# Antibody substitutions against a euryarchaeal RNA-binding protein

The target is an RNA-binding protein from Euryarchaeota, and the binder is an antibody Fv.

Target sequence: MYIGRSMHIIGNCMIVKCKNIKPEYLGRTVFDEKKRKVGKIIDIFGNVNSPYAKILIGKNKNIILKKDIFLR

Starting design: VH: DVQLQESGPSLVKPSQTLSLTCSVTGDSRRLLGVSWIRKFPGNRLEYMGYVDDLEGDYYNPSLKSRISITRDTSKNQYYLDLNSVTTEDTATYYCANFAGHYWGQGTLVTVSA VL: DIVLTQSPATLSVTPGNSVSLSCRASQSVDGLLHWYQQKSHESPRLLIKAVNYRASGIPSRFSGSGSGTDFTLSINSVETEDFGMYFCQQFLGQPLTFGGGTKLEIK

In silico complex, binder last:
């Protein structure tokens, strides 16, 4: 399920501009378009028309190059 | 809810190592690591660094090689060590989650001879 | 480091009046700026996420605005519980940095 597109990577975190995100997704693992693990959702903010998610990615260098973010 | 609490000595002598513990209780699904922040006399805040549960870490260059931040996931604890302290390290020390929603109560550490 | 300059350093206000607090960044932070409140003897409390998104539980009298390098926290009709320190904090670049703070005090 498509969540959104990454905007920024800051240290161990990534900011995603979301198209479909819900509060119950906090703590869930997200994936890139090749179904590789990217990280976990640790914060959701913004309004229903412009939601954002903060993803903990650690030092996973493979996901620095990916822009589209998915849930299973 | 998640609760964070700092613990450690309130008084440390110059040249010693300051060692603090951040203990995490409650539902930590959004935590997955902590940042350490300190507040100096005069209300200046300094971001010190972090460690996360995905093996990421960061140390503010202003602290150079004096700082170490580690974790014990089996105890839900995170640790700050600051070597070779001086009176300029006197501050209130906080741990916080990466989103900024959960902060410990803070612990005042005074560095004095 | 990205420097955040807050003004004024101190702001005296009578409860019921409205105020605005300024935060200026040394470079664009692309909207990655938080506002925190810290009352005496308390830990920082997240007020506003990413310029203008109120954190959970924050009253609607708090609002944020700005872009680029210039950001504003507005408090409409200040209440007695609002007195304390206010800090902006950027999260675009490492190290993360805070502004020097604005003290909101009773007139």
């Amino acid at each position: 399920m498509y969540i959104g597109r990454s905007m920024h990577i800051i240290g161990n975190c990534m900011i995603v501009k979301c198209k479909n995100i819900k509060p119950e997704y906090l703590g869930r693992t997200v994936f890139d378009e090749k179904k590789r693990k990217v990280g976990k959702i640790i914060d959701i903010f913004g309004n229903v028309n412009s939601p954002y998610a903060k993803i903990l990615i650690g030092k996973n260098k493979n996901i620095i190059l990916k822009k589209d973010i998915f849930l299973r | 809810d998640v609760q964070l609490q700092e613990s450690g000595p309130s008084l440390v002598k110059p040249s010693q190592t300051l060692s603090l513990t951040c203990s995490v209780t409650g539902d930590s699904r959004r935590l997955l690591g902590v940042s350490w922040i300190r507040k100096f006399p005069g209300n200046r805040l300094e971001y010190m660094g972090y460690v996360d549960d995905l093996e990421g870490d960061y140390y503010n260059p202003s602290l150079k090689s004096r700082i170490s931040i580690t974790r014990d996931t089996s105890k839900n604890q995170y640790y700050l060590d600051l070597n070779s302290v001086t009176t300029e390290d006197t501050a209130t020390y906080y741990c916080a989650n990466f989103a900024g929603h959960y902060w410990g109560q803070g612990t005042l550490v005074t560095v004095s001879a | 480091d990205i420097v955040l300059t807050q003004s004024p350093a101190t702001l005296s206000v009578t409860p019921g009046n409205s105020v605005s607090l300024s935060c200026r960044a040394s470079q664009s932070v692309d909207g990655l700026l938080h506002w925190y409140q810290q009352k005496s003897h308390e830990s920082p409390r997240l007020l506003i996420k990413a310029v203008n998104y109120r954190a959970s539980g924050i009253p609607s009298r708090f609002s944020g605005s700005g872009s680029g390098t210039d950001f504003t926290l507005s408090i409409n009709s200040v209440e007695t519980e609002d007195f304390g320190m206010y800090f902006c904090q950027q999260f675009l670049g490492q190290p993360l940095t805070f502004g020097g703070g604005t003290k909101l005090e009773i007139k």

The prefixes H: and L: mark the antibody's heavy and light chains, each numbered sequentially. Residues without a prefix belong to the target. Every structure and outcome here comes from a prediction, with nothing measured in the laboratory.

In the starting design, which is the first baseline, H:Leu32, H:Leu54 and H:Phe98 gather around Leu56 on a target strand, while H:Tyr50 and H:Asp52 hydrogen-bond to the loop residue Asn12. The light chain meets His8, Phe45 and Gly46, and its framework residue L:Lys49 forms a salt bridge with Asp43.

## L:L32N

L:Leu32 in CDR-L1 rests against His8. What happens when it becomes asparagine?

The modelled interaction gets much weaker, and no reliable pose emerges. Asparagine is similar in size but polar, so this spot probably needs a nonpolar surface.

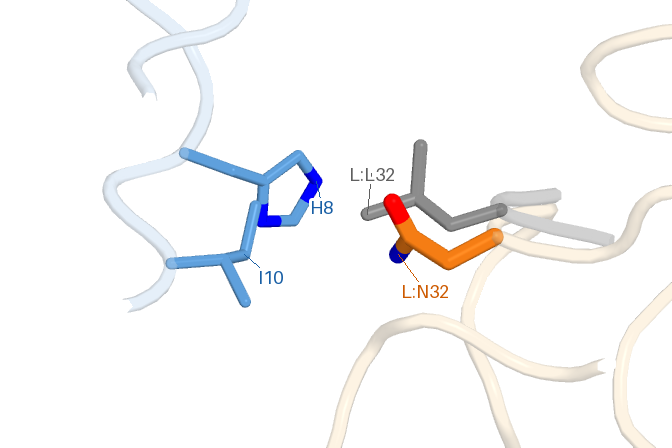
L:L32N is overlaid on the baseline pose near His8 and Ile10, with the old side chain gray, the new one orange and target residues blue. Throughout, dashed lines are the polar contacts of just the one model drawn; the text goes by what most predictions agree on, which may be fewer bonds.

## L:A50Y

L:Ala50 in CDR-L2 touches Phe45. How does tyrosine fare there?

It is disfavored by the calculation, and the antibody's placement becomes uncertain. A large ring may not fit where a methyl group already reaches the target.

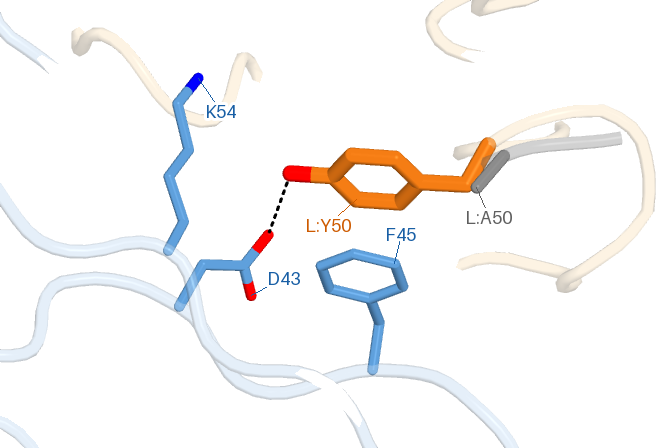
L:A50Y is shown with Asp43, Phe45 and Lys54.

## L:A55E

L:Ala55 in CDR-L2 has no consistent contact with the target. Does glutamate make a difference?

The modelled interaction is essentially unchanged, so alanine stays. Glutamate makes no lasting contact either, and its charge is probably too distant to matter.

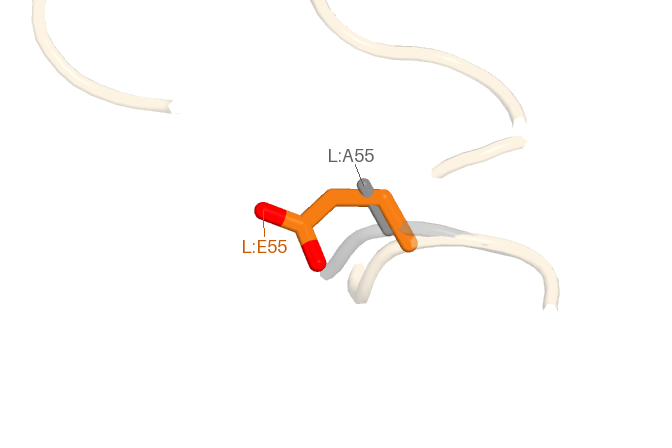
L:A55E is shown with no target residue close enough to draw.

## H:G56N

H:Gly56 in CDR-H2 only grazes Lys59. What does asparagine do here?

It makes the modelled interaction far weaker, leaving no dependable pose. So faint a contact cannot explain this, but the loop may need a backbone shape that glycine adopts most easily.

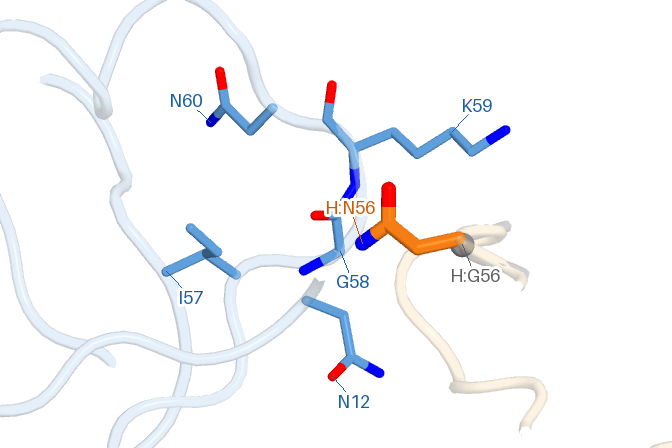
H:G56N is overlaid on the baseline pose near Asn12, Gly58 and Lys59.

## L:Y53S

L:Tyr53 in CDR-L2 lies against Gly46. What follows from changing it to serine?

The modelled interaction gets stronger, and this variant becomes the baseline. Serine touches both Phe45 and Gly46 and hydrogen-bonds to the Gly46 backbone, while L:Lys49 gains a hydrogen bond to the Ile44 backbone. The smaller side chain probably lets the light chain settle closer to the target's main chain.

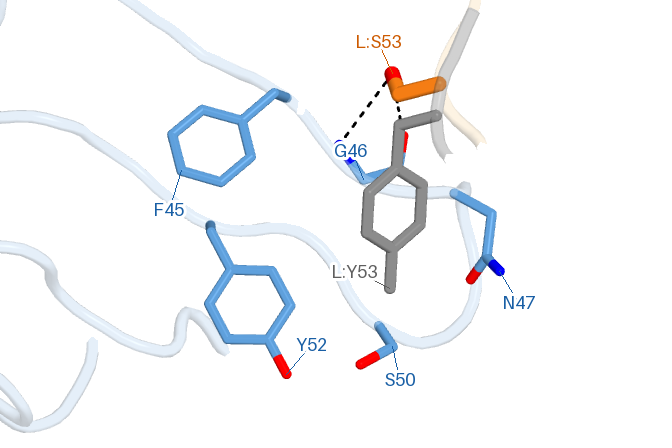
L:Y53S is shown with Phe45, Gly46 and Asn47.

## H:D52T

H:Asp52 in CDR-H2 hydrogen-bonds to Asn12 and touches Leu56. How does threonine compare?

The calculation favors it, and it joins L:Y53S in the baseline. Threonine keeps only the Leu56 contact, but H:Tyr50 adds a hydrogen bond to Asn12 and H:Leu32 reaches Ile42. H:Phe98 loses its backbone hydrogen bond to Lys54, and H:Ala99 leaves Asp43. An uncharged side chain with a methyl group plausibly suits the nonpolar Leu56 better than a carboxylate does.

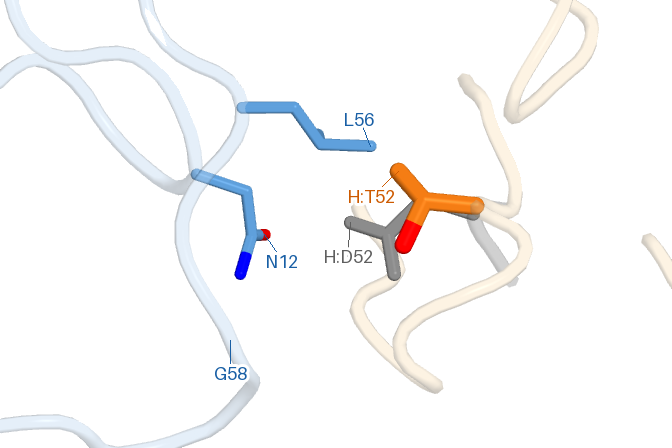
H:D52T is shown with Asn12, Leu56 and Gly58.

## L:L32F

L:Leu32 now touches Ile15 as well as His8. What is the effect of phenylalanine?

The modelled interaction weakens sharply. The ring keeps both contacts and adds Ile10, and a few others appear elsewhere. However, L:Asp30 loses its hold on His8, hydrogen bond included, and H:Leu32 leaves Leu56. The extra bulk seems to shift the antibody at the expense of more useful contacts.

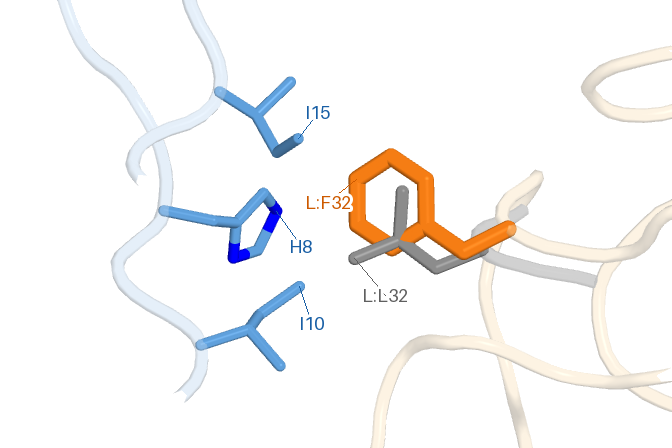
L:L32F is shown with His8, Ile10 and Ile15.

## L:Q94T

L:Gln94 in CDR-L3 sits against Ile10. What happens with threonine?

This variant is strongly disfavored by the calculation and has no well-defined pose. The shorter, branched side chain may fail to reach Ile10 or may alter the loop's shape.

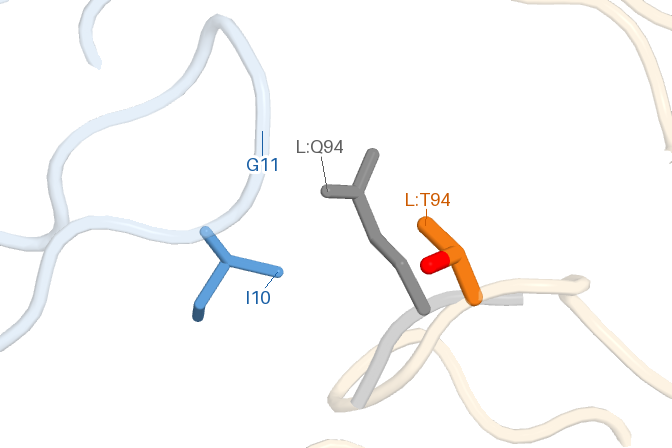
L:Q94T is shown with Ile10 and Gly11.

## L:L32K

How does lysine do in place of L:Leu32, which lies against His8 and Ile15?

The modelled interaction is much weaker, and the prediction cannot place the antibody with confidence. Burying a charge beside Ile15 is probably costly. Together with asparagine and phenylalanine, this suggests the position needs both leucine's nonpolar character and its moderate size.

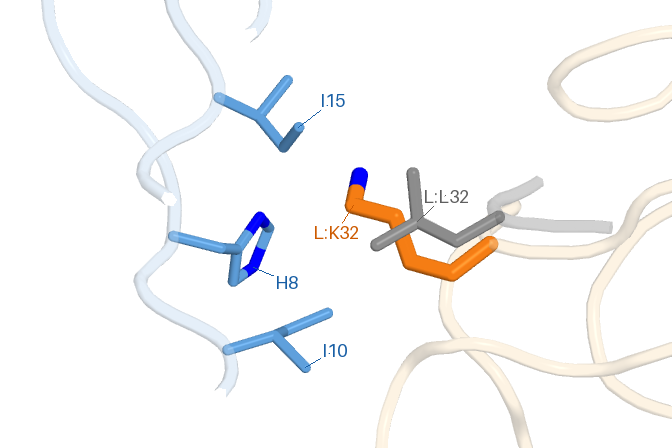
L:L32K is shown with His8, Ile10 and Ile15.

## H:F98Y

H:Phe98 in CDR-H3 nestles against Ile42 and Leu56. What does tyrosine's added hydroxyl change?

The modelled interaction gets weaker. Tyrosine touches the same two residues, so the contacts alone give no explanation. The hydroxyl may be partly buried without a hydrogen-bond partner.

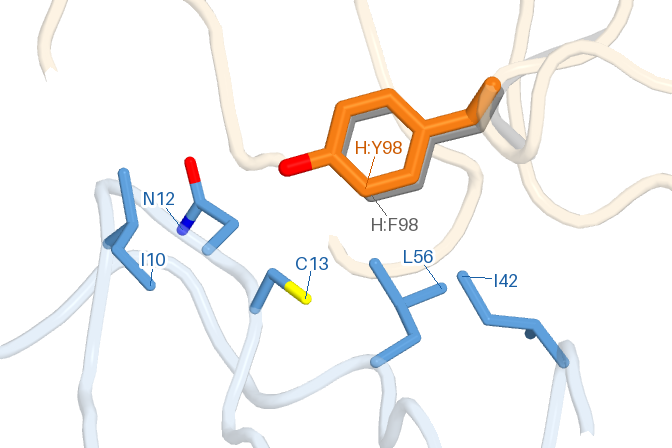
H:F98Y is shown with Cys13, Ile42 and Leu56.

## L:F91L

L:Phe91 in CDR-L3 leans on Lys54. How does leucine perform there?

The calculation disfavors it heavily, and no trustworthy pose remains. Leucine lacks the broad aromatic face that may support the lysine side chain and help shape the antibody's own loops.

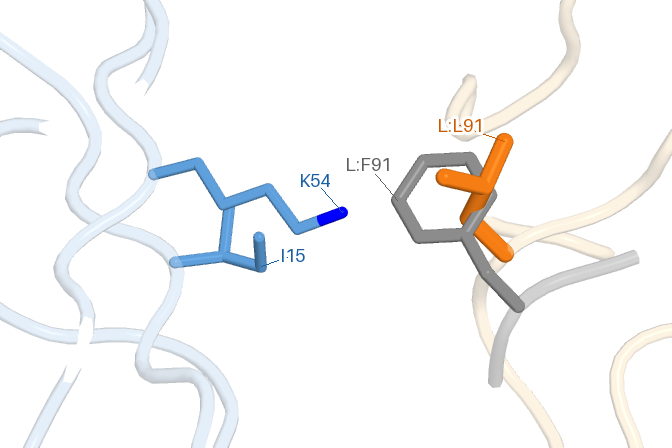
L:F91L is shown with Ile15 and Lys54.

## H:D57H

H:Asp57 in CDR-H2 just brushes Asn12. Does histidine change the outcome?

Yes, the modelled interaction weakens. Histidine is equally marginal at Asn12, while H:Phe98 gains a contact with Cys13 and H:His101 loses one with Asp43. The cause is unclear and may be indirect.

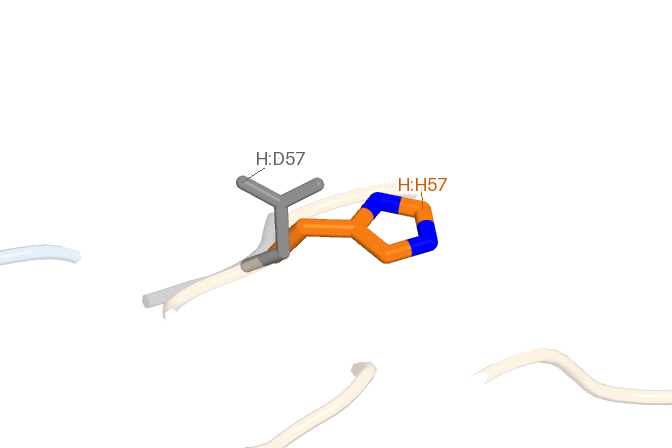
H:D57H is shown with no target residue within drawing range.

## L:S53N

L:Ser53 touches Phe45 and hydrogen-bonds to the Gly46 backbone. What happens when asparagine replaces it?

The variant is disfavored by the calculation. Asparagine keeps both interactions and also lies against Gly46, but L:Leu32 loses His8. Since serine outperforms both tyrosine and asparagine, small size seems to matter alongside the hydrogen bond.

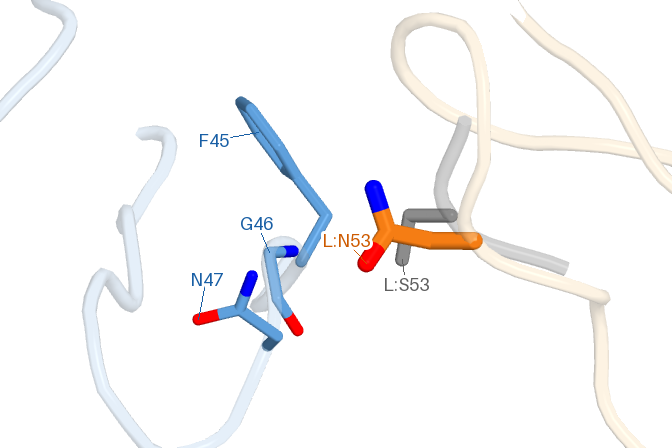
L:S53N is shown with Phe45, Gly46 and Asn47.

## H:L32W

H:Leu32 in CDR-H1 contacts Lys40, Ile42 and Leu56. What comes of making it tryptophan?

The modelled interaction strengthens, and the substitution is carried forward. Tryptophan keeps Ile42 and Leu56 but gives up Lys40, while H:Phe98 picks up Cys13 and H:His101 stops resting against Asp43. The broad indole ring probably covers the nonpolar patch more fully than leucine.

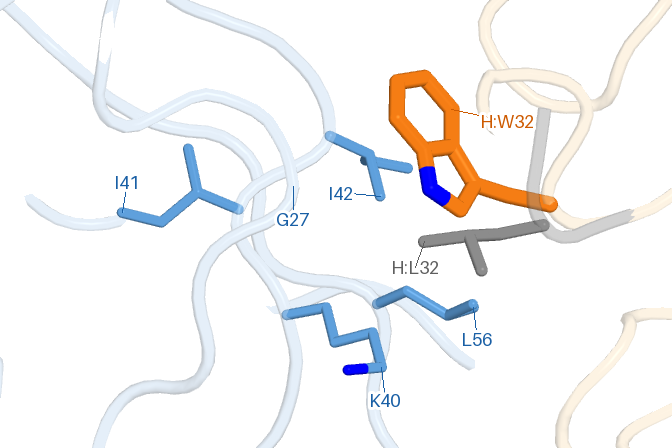
H:L32W is shown with Lys40, Ile42 and Leu56.

## H:Y50T

H:Tyr50 in CDR-H2 lies against Asn12 and hydrogen-bonds to both its side chain and its backbone. What is the result with threonine?

The modelled interaction becomes far weaker, with no settled pose. Threonine also carries a hydroxyl, but it is probably too short to make these bonds and offers no ring for Asn12 to rest on.

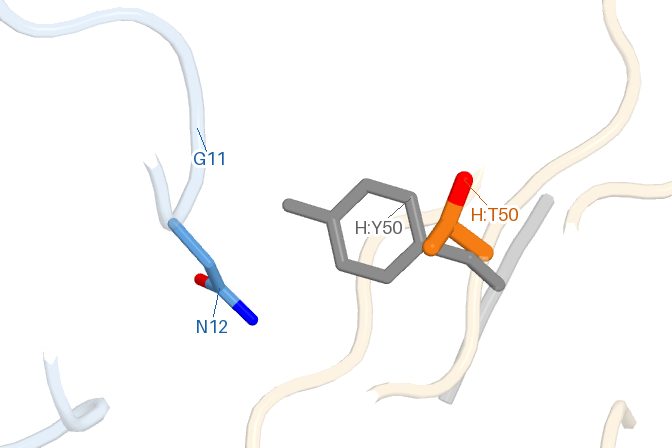
H:Y50T is shown with Gly11 and Asn12.

## What does this target want from a binder?

The best design combines L:Y53S/H:D52T/H:L32W. Its interface is confidently predicted, and its modelled interaction is far stronger than that of the starting design.

Final design: VH: DVQLQESGPSLVKPSQTLSLTCSVTGDSRRLWGVSWIRKFPGNRLEYMGYVTDLEGDYYNPSLKSRISITRDTSKNQYYLDLNSVTTEDTATYYCANFAGHYWGQGTLVTVSA VL: DIVLTQSPATLSVTPGNSVSLSCRASQSVDGLLHWYQQKSHESPRLLIKAVNSRASGIPSRFSGSGSGTDFTLSINSVETEDFGMYFCQQFLGQPLTFGGGTKLEIK

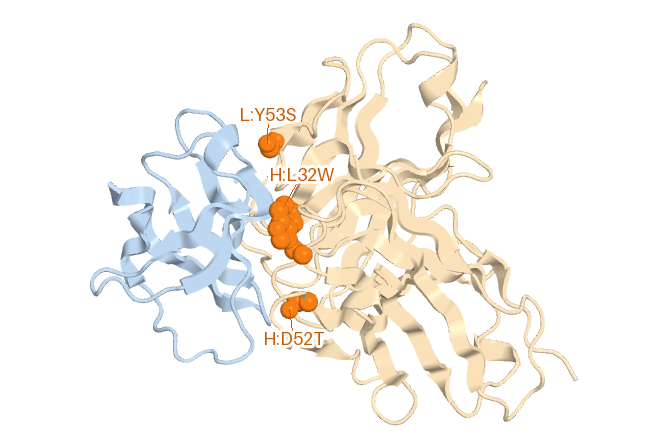
The final complex has the target in pale blue, the binder in pale orange and the side chains that differ from the start as orange spheres.

The predictions favor covering Ile42 and Leu56 with the aromatic rings of H:Trp32 and H:Phe98, with uncharged H:Thr52 alongside. At Asn12 they favor the reach and hydrogen bonds of H:Tyr50. Along Asp43 to Gly46 they favor small side chains, L:Ala50 and L:Ser53, next to the salt bridge from L:Lys49. They also favor keeping mid-sized, nonpolar L:Leu32 against His8 and Ile15, aromatic L:Phe91 against Lys54, and the long L:Gln94 against Ile10.

The calculations argue against polarity, charge or an aromatic ring at L:32, larger side chains at L:50 and L:53, and a hydroxyl on H:Phe98. They also favor retaining H:Gly56 and H:Asp57, although both hardly meet the target. On this surface, added contacts do not by themselves make the modelled interaction stronger.